The binder covered a patch of DNA polymerase III PolC from Clostridium made up of a short exposed strand, the loops around it and neighbouring helical segments. The starting design was a 64-residue minibinder, and the target sequence shown may be just one domain of the protein. All structures and outcomes here were computed, and none was measured.

Target: MELRNRNFILVDTETTGFDEKKHQILEVGILVIKNMEVVAELEVKIKHREYTVTAKAMEANKINIPEHEKEALFEKEAAEKILEFLNKHKSENDEGYIVIGQNVQFDIKFLEEMFLRVYKIKEYRQAISYRSLDIMQLAMIKNIEGKINLEKQDLDSILKELEIEIPENRHRALADCYLEFEAMLALLNR

Starting design: QDFEFRVSSEDLEKLKKLVKGKNFSELIVFFKKHGIDSKAIRILLKHVLPFPSFTEKLIEFLRK

Folding the sequences together gives this model.
């Protein structure tokens, strides 16, 4: 299948820390993208019986864990919901989704560790291609080309350079997905 | 420089109830039992509970 006709997902995660082997996912946001348009969205909140947290991650995401748990699923149920969503929006072709995100290997590593823990990694890899597109790398290329001027490569710096307004709900997984999609479209037009 | 710690969902819920009830003596017992130091207390109460000003007052009280 020609690359422009592939199905894409844009993913963002909020986590308890920065090490996918020690820390856990709290929120997953997913946009299904077809023909450069969002055609479906999902947000899943994930709870755990025991959390390993870092101060920096919790300060960034500002998640109140007891309130969060009122709407959250344990990892197995969350993984099943994600797989159901991905399979529902999959095209007739049997090729997996190409993953888009800001520093996207971070999100991929956390997702893979979760799917490993719940014994669903095979189903995950049947839905998700090994290929990915990193918005941070796209922004770096545009900066090297002189088409933008970045001070830093984090999402806030990219959004500021692109003159995209940073909302108060920054660091909510689904909201961040839409900011990342807008940034990608703006970078592609530069 | 990043601070890391482990906490159960059950302990977070107990802590939330103790703070809402302003049960200082029980909070001291809870923190001592679980070996929770002031940095962990600050993070738990700042990011888990809705009352940041209460968190700072409690931390100051515990340092006495």
């Amino acid at each position: 299948m020609e690359l422009r006709n592939r199905n894409f997902i844009l993913v963002d995660t909020e986590t308890t820390g920065f090490d996918e082997k020690k820390h856990q996912i709290l929120e997953v946001g997913i946009l299904v993208i077809k023909n450069m348009e969002v055609v479906a969205e999902l947000e899943v909140k994930i709870k755990h019986r025991e959390y390993t947290v870092t101060a920096k991650a919790m300060e960034a995401n500002k998640i109140n864990i007891p309130e969060h748990e009122k709407e959250a699923l344990f990892e197995k149920e969350a993984a099943e919901k994600i797989l159901e969503f991905l399979n529902k929006h999959k095209s007739e072709n049997d090729e997996g989704y190409i993953v888009i995100g800001q520093n996207v290997q971070f999100d991929i590593k956390f997702l893979e560790e979760m799917f490993l823990r719940v014994y669903k990694i095979k189903e995950y890899r049947q839905a998700i291609s090994y290929r990915s597109l990193d918005i941070m790398q796209l922004a770096m290329i545009k900066n090297i080309e002189g088409k933008i001027n970045l001070e830093k490569q984090d999402l806030d710096s990219i959004l500021k350079e692109l003159e995209i307004e940073i909302p108060e709900n920054r660091h909510r997984a689904l909201a961040d997905c839409y900011l990342e999609f807008e940034a990608m479209l703006a970078l592609l037009n530069r | 420089q990043d601070f890391e710690f482990r906490v159960s969902s059950e302990d977070l819920e107990k802590l939330k109830k103790l703070v809402k009830g302003k049960n200082f003596s029980e909070l001291i017992v809870f923190f001592k039992k679980h070996g929770i130091d002031s940095k962990a207390i600050r993070i738990l109460l700042k990011h888990v509970l809705p009352f940041p000003s209460f968190t700072e007052k409690l931390i100051e009280f515990l340092r006495k």

The binder's first strand paired with the target through backbone hydrogen bonds running from target R49 to A55. Its first helix lay against target I65 and P66, and its third against target A55, M58 and E59. Each variant was made from the best design so far, called the parent, and compared with it.

## Variant 1: V48->D

According to the model, V48->D likely diminished binding. Binder V48, in the third helix, had only grazed target N64 and P66, and the variant could not be placed reliably on the target. A carboxylate is costly to shield from water, which may have made it a poor fit at this rim. The change was dropped.

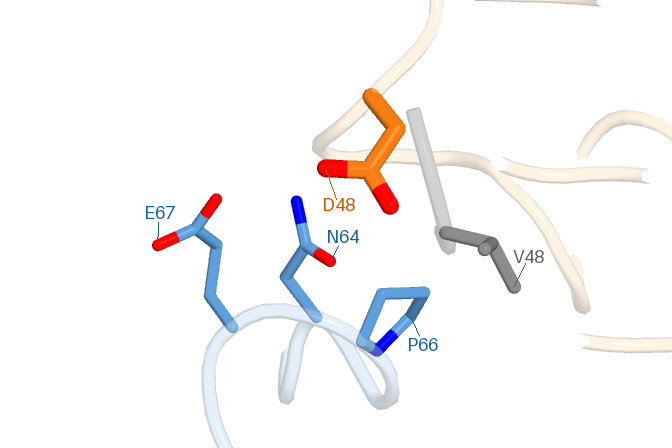
V48->D laid onto the parent's pose near target N64, P66 and E67, with the old side chain gray, the new one orange and target residues blue. Each close-up shows one of several predicted models, with close polar atoms joined by dashes; a bond that most other predictions lack is treated as absent in the text.

## Variant 2: V7->L + I43->M + H47->I

V7->L + I43->M + H47->I was computed to be negative for binding, so the parent stayed. Binder L7 kept the backbone hydrogen bond to target Y51, and M43 touched target E59 as well as A55. Binder I47 held on to target M58, left E59 and made backbone bonds with N64 and I65. Meanwhile binder K16 lost its salt bridge to target E67. The new contacts evidently did not compensate, though no single change could be blamed.

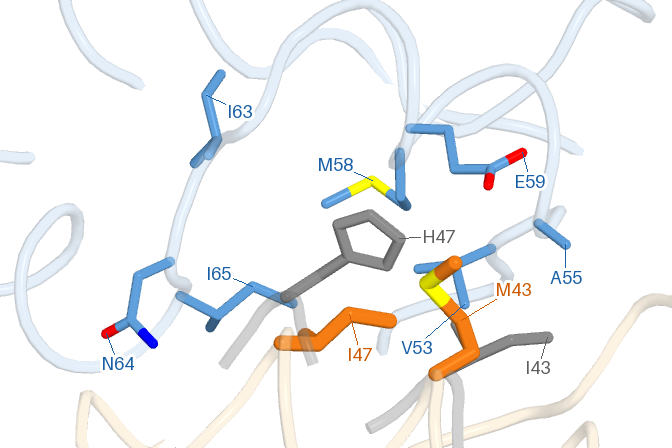
H47->I and I43->M with target A55, M58, E59, N64 and I65.

## Variant 3: D2->F + E4->D + I43->L

With D2->F + E4->D + I43->L, the predicted verdict was essentially no change, and none was kept. Binder D2, in the N-terminal loop, had hydrogen-bonded to target T54 and the backbone of A55 and K56, whereas F2 found no lasting partner. Binder D4 preserved the salt bridge to target K22 and the hydrogen bond to H23, and L43 reached target V53. Binder F3 lost its backbone bond to target A55 and F5 its packing on target V53, while V48 gained a backbone bond to target I65. Gains and losses may have cancelled.

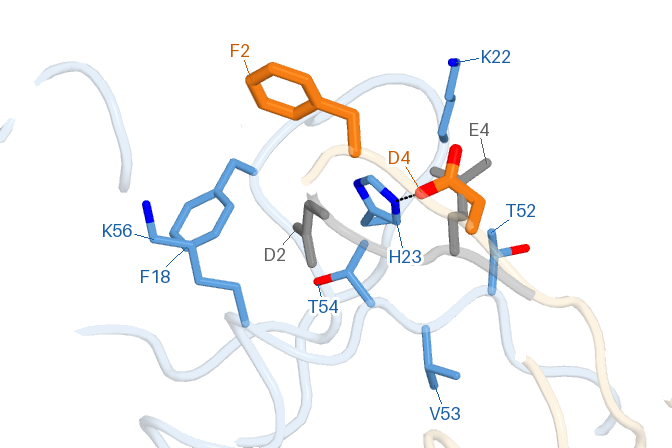
E4->D and D2->F with target K22, H23, T52, T54 and K56.

## Variant 4: R6->K + L12->M + L49->A

In the R6->K + L12->M + L49->A variant, the modelled interaction was weakened, and the set was discarded. In the parent, binder R6 rested on target E50, L12 packed against target Y51 and I65, and L49 had no regular partner. No dependable pose emerged. A flexible methionine might have fitted the hydrophobic spot less well than leucine, but the changes could not be separated.

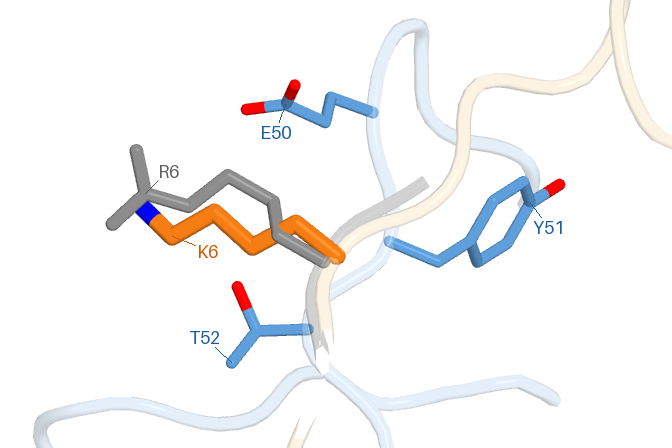
R6->K with target E50, Y51 and T52.

## Variant 5: D2->A + E4->G + K16->E

The binder was altered by D2->A + E4->G + K16->E, and its predicted grip loosened. The variant had no trustworthy pose and was dropped. It removed the carboxylates that had bonded to target T54, K22 and H23, and put a negative charge where binder K16 had paired with target E67. Lost polar bonds, a floppier backbone and charge repulsion were all plausible causes.

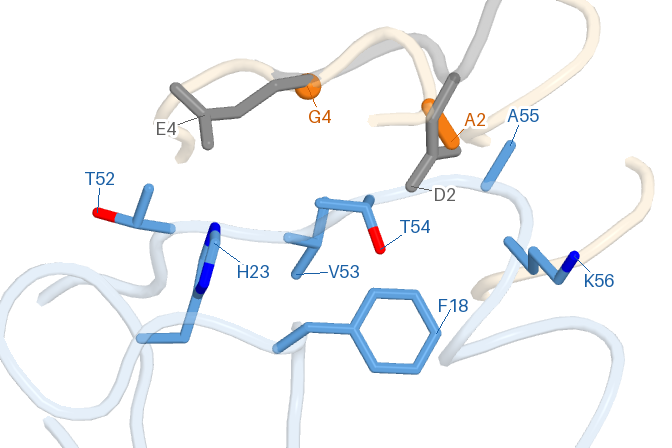
D2->A and E4->G with target H23, T52, T54, A55 and K56.

## Variant 6: F5->H + K16->R + L49->A

The model indicated that F5->H + K16->R + L49->A likely diminished binding greatly, and the parent stood. Binder F5 had both packed on target V53 and bonded to its backbone, and the variant's placement was uncertain. Arginine kept the charge at binder position 16, so the more polar histidine on the pairing strand was a reasonable suspect, as was the trimmed L49.

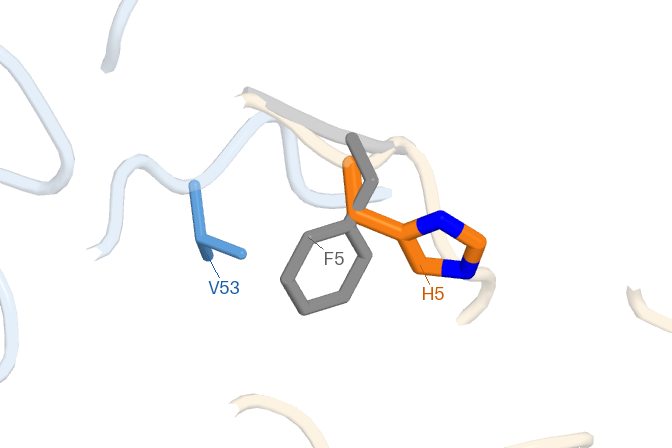
F5->H with target V53.

## Variant 7: K46->S

Against the parent, K46->S was computed to be about flat for binding and was not kept. Neither lysine nor serine at this position in the binder's third helix made persistent contact with the target, which probably explained the tolerance.

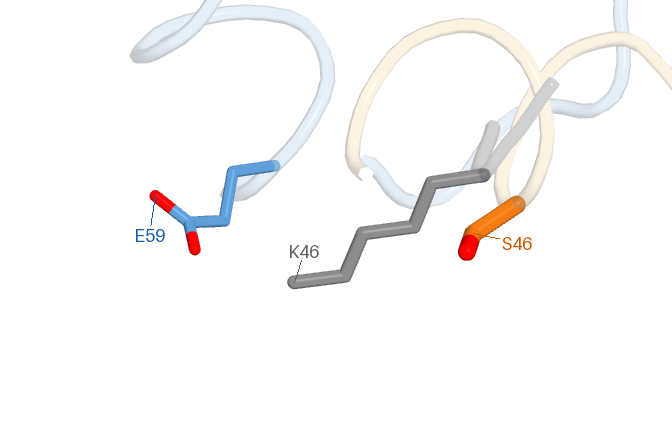
K46->S with target E59.

## Variant 8: E4->Y + S9->M + H47->N

When E4->Y + S9->M + H47->N was introduced, the predicted verdict was severe impairment, and the set was rejected. Binder E4 had engaged target K22 and H23, S9 had hydrogen-bonded to target E69, and H47 had packed on target M58 and E59. No reliable pose remained. Disturbing separate parts of the interface at once may have been too much.

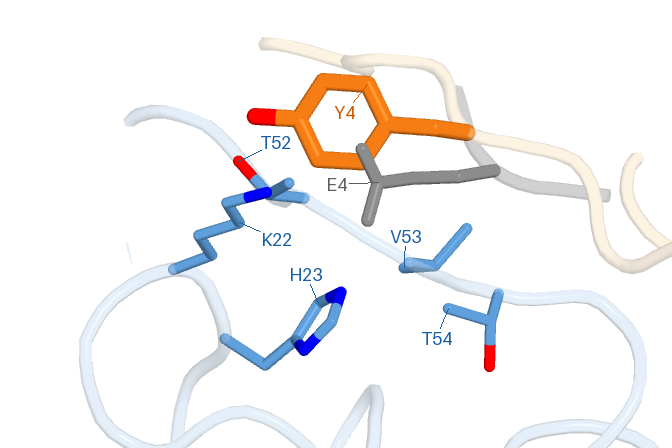
E4->Y with target K22, H23, T52 and T54.

## Variant 9: F3->W

In the F3->W variant, the modelled interaction was roughly preserved, and the parent was retained. Binder W3 kept the backbone hydrogen bond to target A55 but lost the phenylalanine's packing against it, suggesting that this packing contributed little.

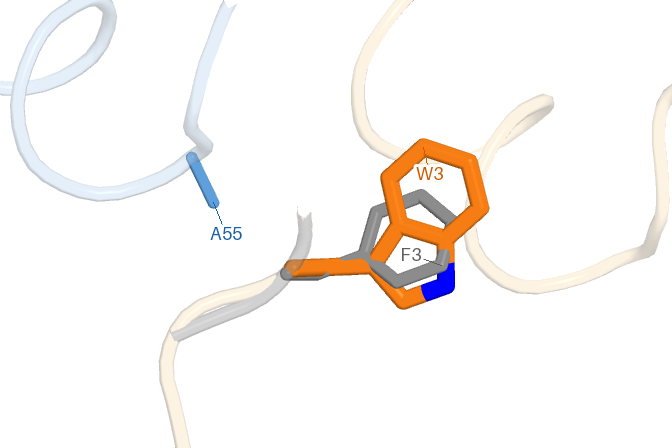
F3->W with target A55.

## Variant 10: S9->E

S9->E loosened the binder's predicted grip and was dropped. Binder S9, at the start of the first helix, had packed on target R49, bonded to its backbone and hydrogen-bonded to target E69. The variant did not dock convincingly. Glutamate is longer and cannot ordinarily donate a hydrogen bond, so it probably crowded the site or repelled E69.

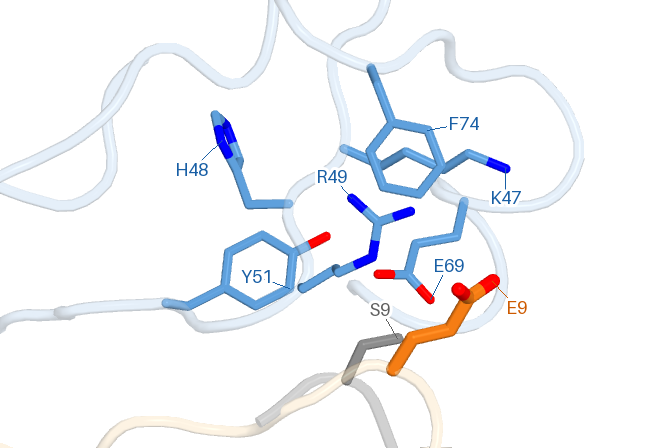
S9->E laid onto the parent's pose near target H48, R49, Y51 and E69.

## Variant 11: D2->W + I43->A + P50->V

By the model's account, D2->W + I43->A + P50->V likely diminished binding sharply, and none was carried forward. The variant, which had no credible pose, replaced the aspartate bonded to target T54, shortened the side chain covering target A55 and removed a loop proline that brushed target N64. Another aromatic at binder position 2 had been tolerated in variant 3, which pointed tentatively to the other changes.

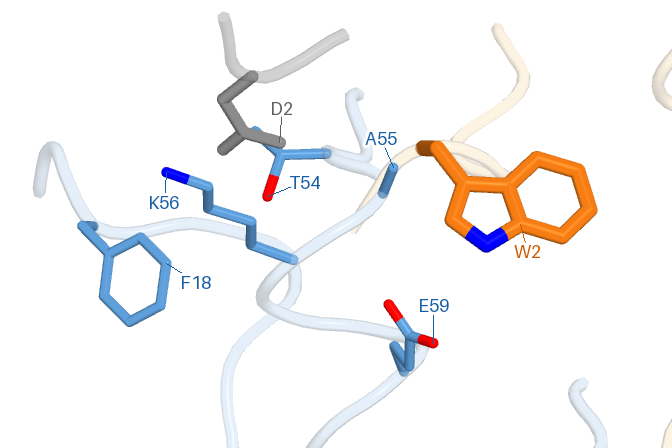
D2->W laid onto the parent's pose near target T54, A55 and K56.

## Variant 12: E4->Q

E4->Q was computed to be roughly neutral for binding, and the parent stayed. Binder Q4 lost the salt bridge to target K22 but still hydrogen-bonded to H23 and packed on T52 and T54, now also leaning on H23. The charge thus seemed dispensable. Aspartate in variant 3 had likewise kept the bond to H23.

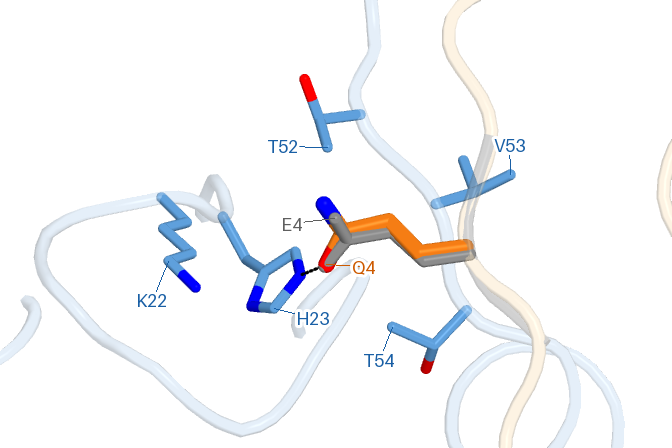
E4->Q with target K22, H23, T52 and T54.

## Variant 13: R6->V

With R6->V, the predicted verdict was improvement, and this variant became the parent. Binder R6 had lain against target E50 without forming a salt bridge, while V6 packed on both E50 and T52. Valine's branched side chain favors strand geometry, so it may have steadied the pairing while covering more of the target strand.

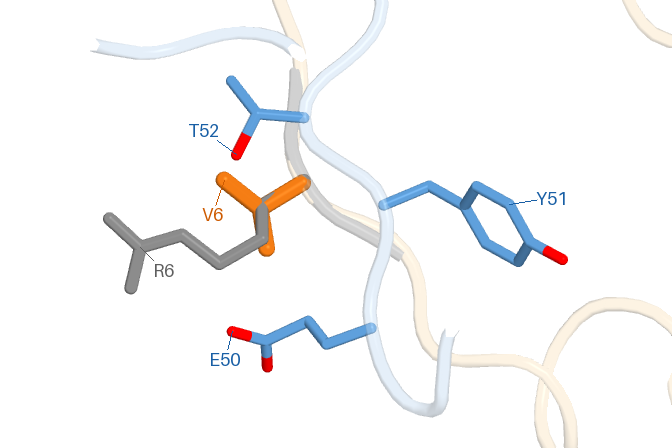
R6->V with target E50, Y51 and T52.

## Variant 14: P50->V

In the P50->V variant, the modelled interaction was greatly weakened, and the change was discarded. Binder P50 had no consistent target contact in this parent, so contacts did not explain the result or the loss of a reliable pose. Proline may have fixed the shape of the loop after the third helix. The same change could have accounted for the outcome of variant 11.

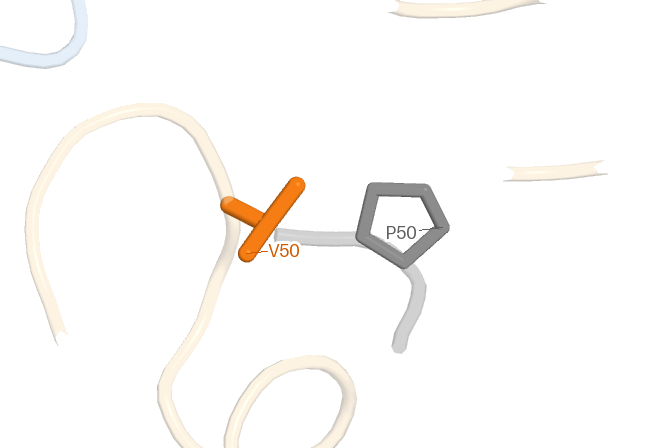
P50->V laid onto the parent's pose, with no target residue near enough to be drawn.

## Variant 15: F5->E

The binder was altered by F5->E, which loosened its predicted grip drastically, so the parent stood. The variant could not be positioned with confidence. A charge now replaced the ring that had packed on target V53. Together with the histidine in variant 6, this suggested that the position disfavored polar side chains.

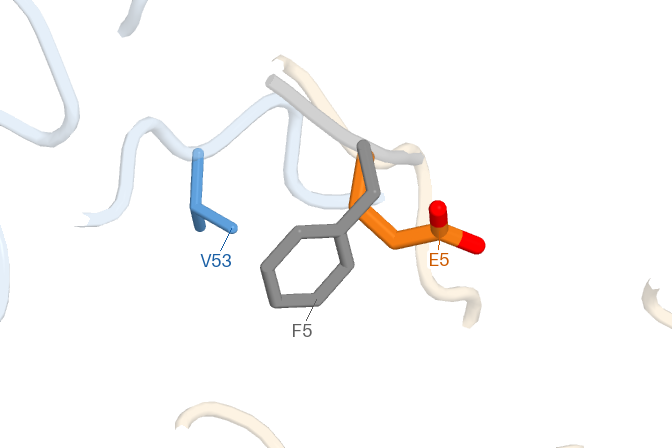
F5->E with target V53.

## Variant 16: L12->V

The model suggested that L12->V likely diminished binding by a wide margin, and it was rejected. Binder L12 had reached from the first helix to target Y51 and I65, and the variant found no dependable pose. Valine is shorter and less suited to helices. Since methionine had also appeared in a weaker variant, leucine's shape seemed to matter beyond its hydrophobicity.

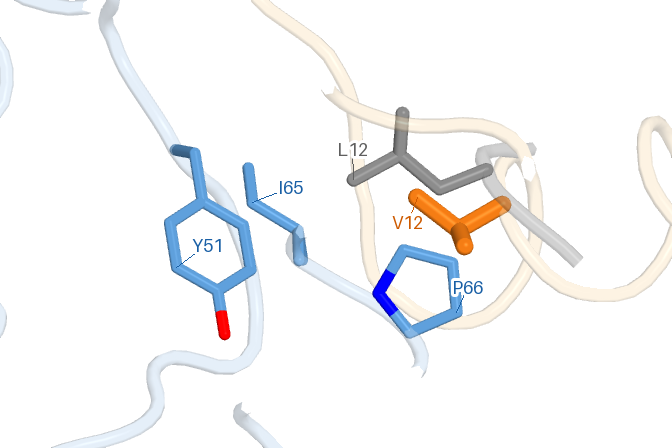
L12->V with target Y51, I65 and P66.

## Variant 17: F5->V + K16->N + P52->T

F5->V + K16->N + P52->T was computed to be strongly positive for binding, and all three changes entered the new parent. Binder V5 kept the backbone bond to target V53 but no longer packed on it. Binder N16 still lay on target P66, while K20, a helical turn along, took over both the salt bridge to target E67 and the proximity to the like-charged K70. Binder position 52 had no regular target contact before or after.

Elsewhere, binder H47 gained packing on target A55, D2 and F3 lost their bonds to that residue's backbone, and E4 left target T54. A nonpolar, strand-favoring valine may have let the interface settle differently, but the contacts did not clearly explain the gain, and no change could be credited alone.

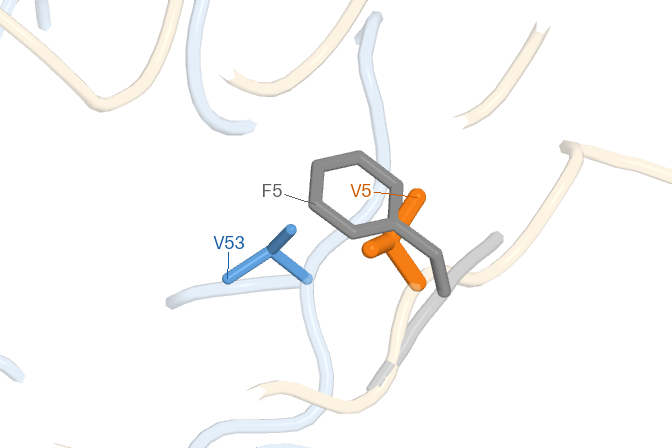
F5->V with target V53.

## Variant 18: H47->T

When H47->T was introduced, the predicted verdict was major impairment, and the change was dropped. Binder H47 had spanned target A55, M58 and E59. The smaller threonine kept M58 but traded the others for target V53 and I65, including a backbone bond to I65. Isoleucine had shifted similarly in variant 2, and asparagine had also been part of a much weaker variant. The ring's reach along the target helix probably mattered more than the replacement contacts.

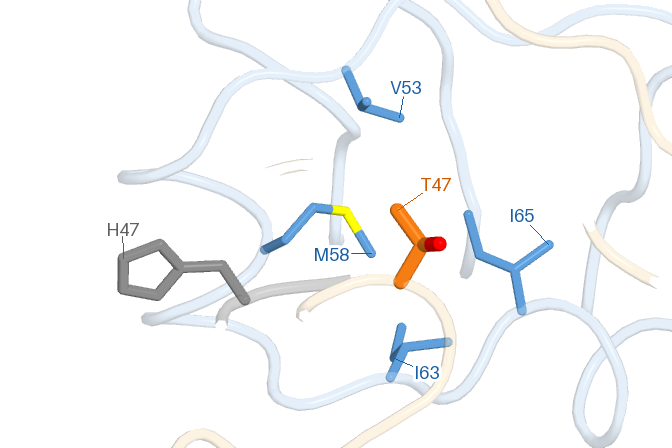
H47->T with target V53, M58, I63 and I65, the parent binder being laid onto the new pose.

## The resulting design

The best design overall was variant 17, carrying F5->V + R6->V + K16->N + P52->T. It was predicted to bind far better than the starting design, with a confidently modelled interface.

Final design: QDFEVVVSSEDLEKLNKLVKGKNFSELIVFFKKHGIDSKAIRILLKHVLPFTSFTEKLIEFLRK

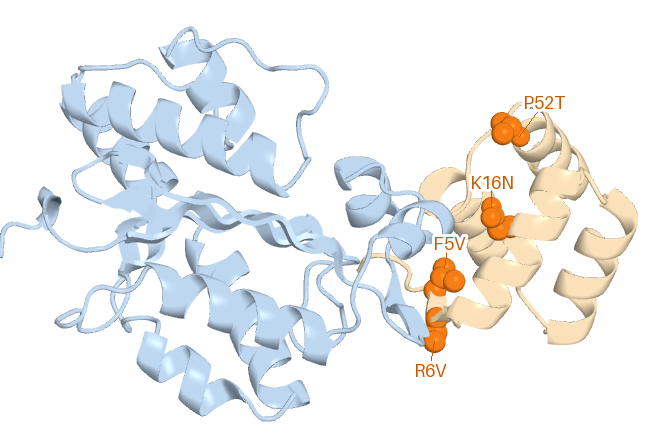
The whole final complex, with the target pale blue, the binder pale orange and side chains that differ from the start as orange spheres.

## What the target favored

The predictions favored a binder strand paired with the target backbone, with binder positions 5, 7 and 9 bonded to target V53, Y51 and R49. Valine suited binder position 6, over target E50 and T52, and position 5 did best when nonpolar. Beside the strand, the models preferred a small hydrogen-bond donor at binder position 9 for target E69, leucine at 12 for target Y51 and I65, and histidine at 47 for target A55, M58 and E59. Binder I43 covered target A55, and V48, L49 and P50 lined target N64 to P66.

The edges looked more forgiving. Binder position 4 accepted acidic or amide side chains that bonded to target H23, a lysine at either 16 or 20 could pair with target E67, and positions 3 and 46 tolerated the substitutions tried. The predictions argued against acidic residues at binder positions 5, 9 and 48, against shrinking L12 or H47, and against giving up P50, even where it made little contact with the target.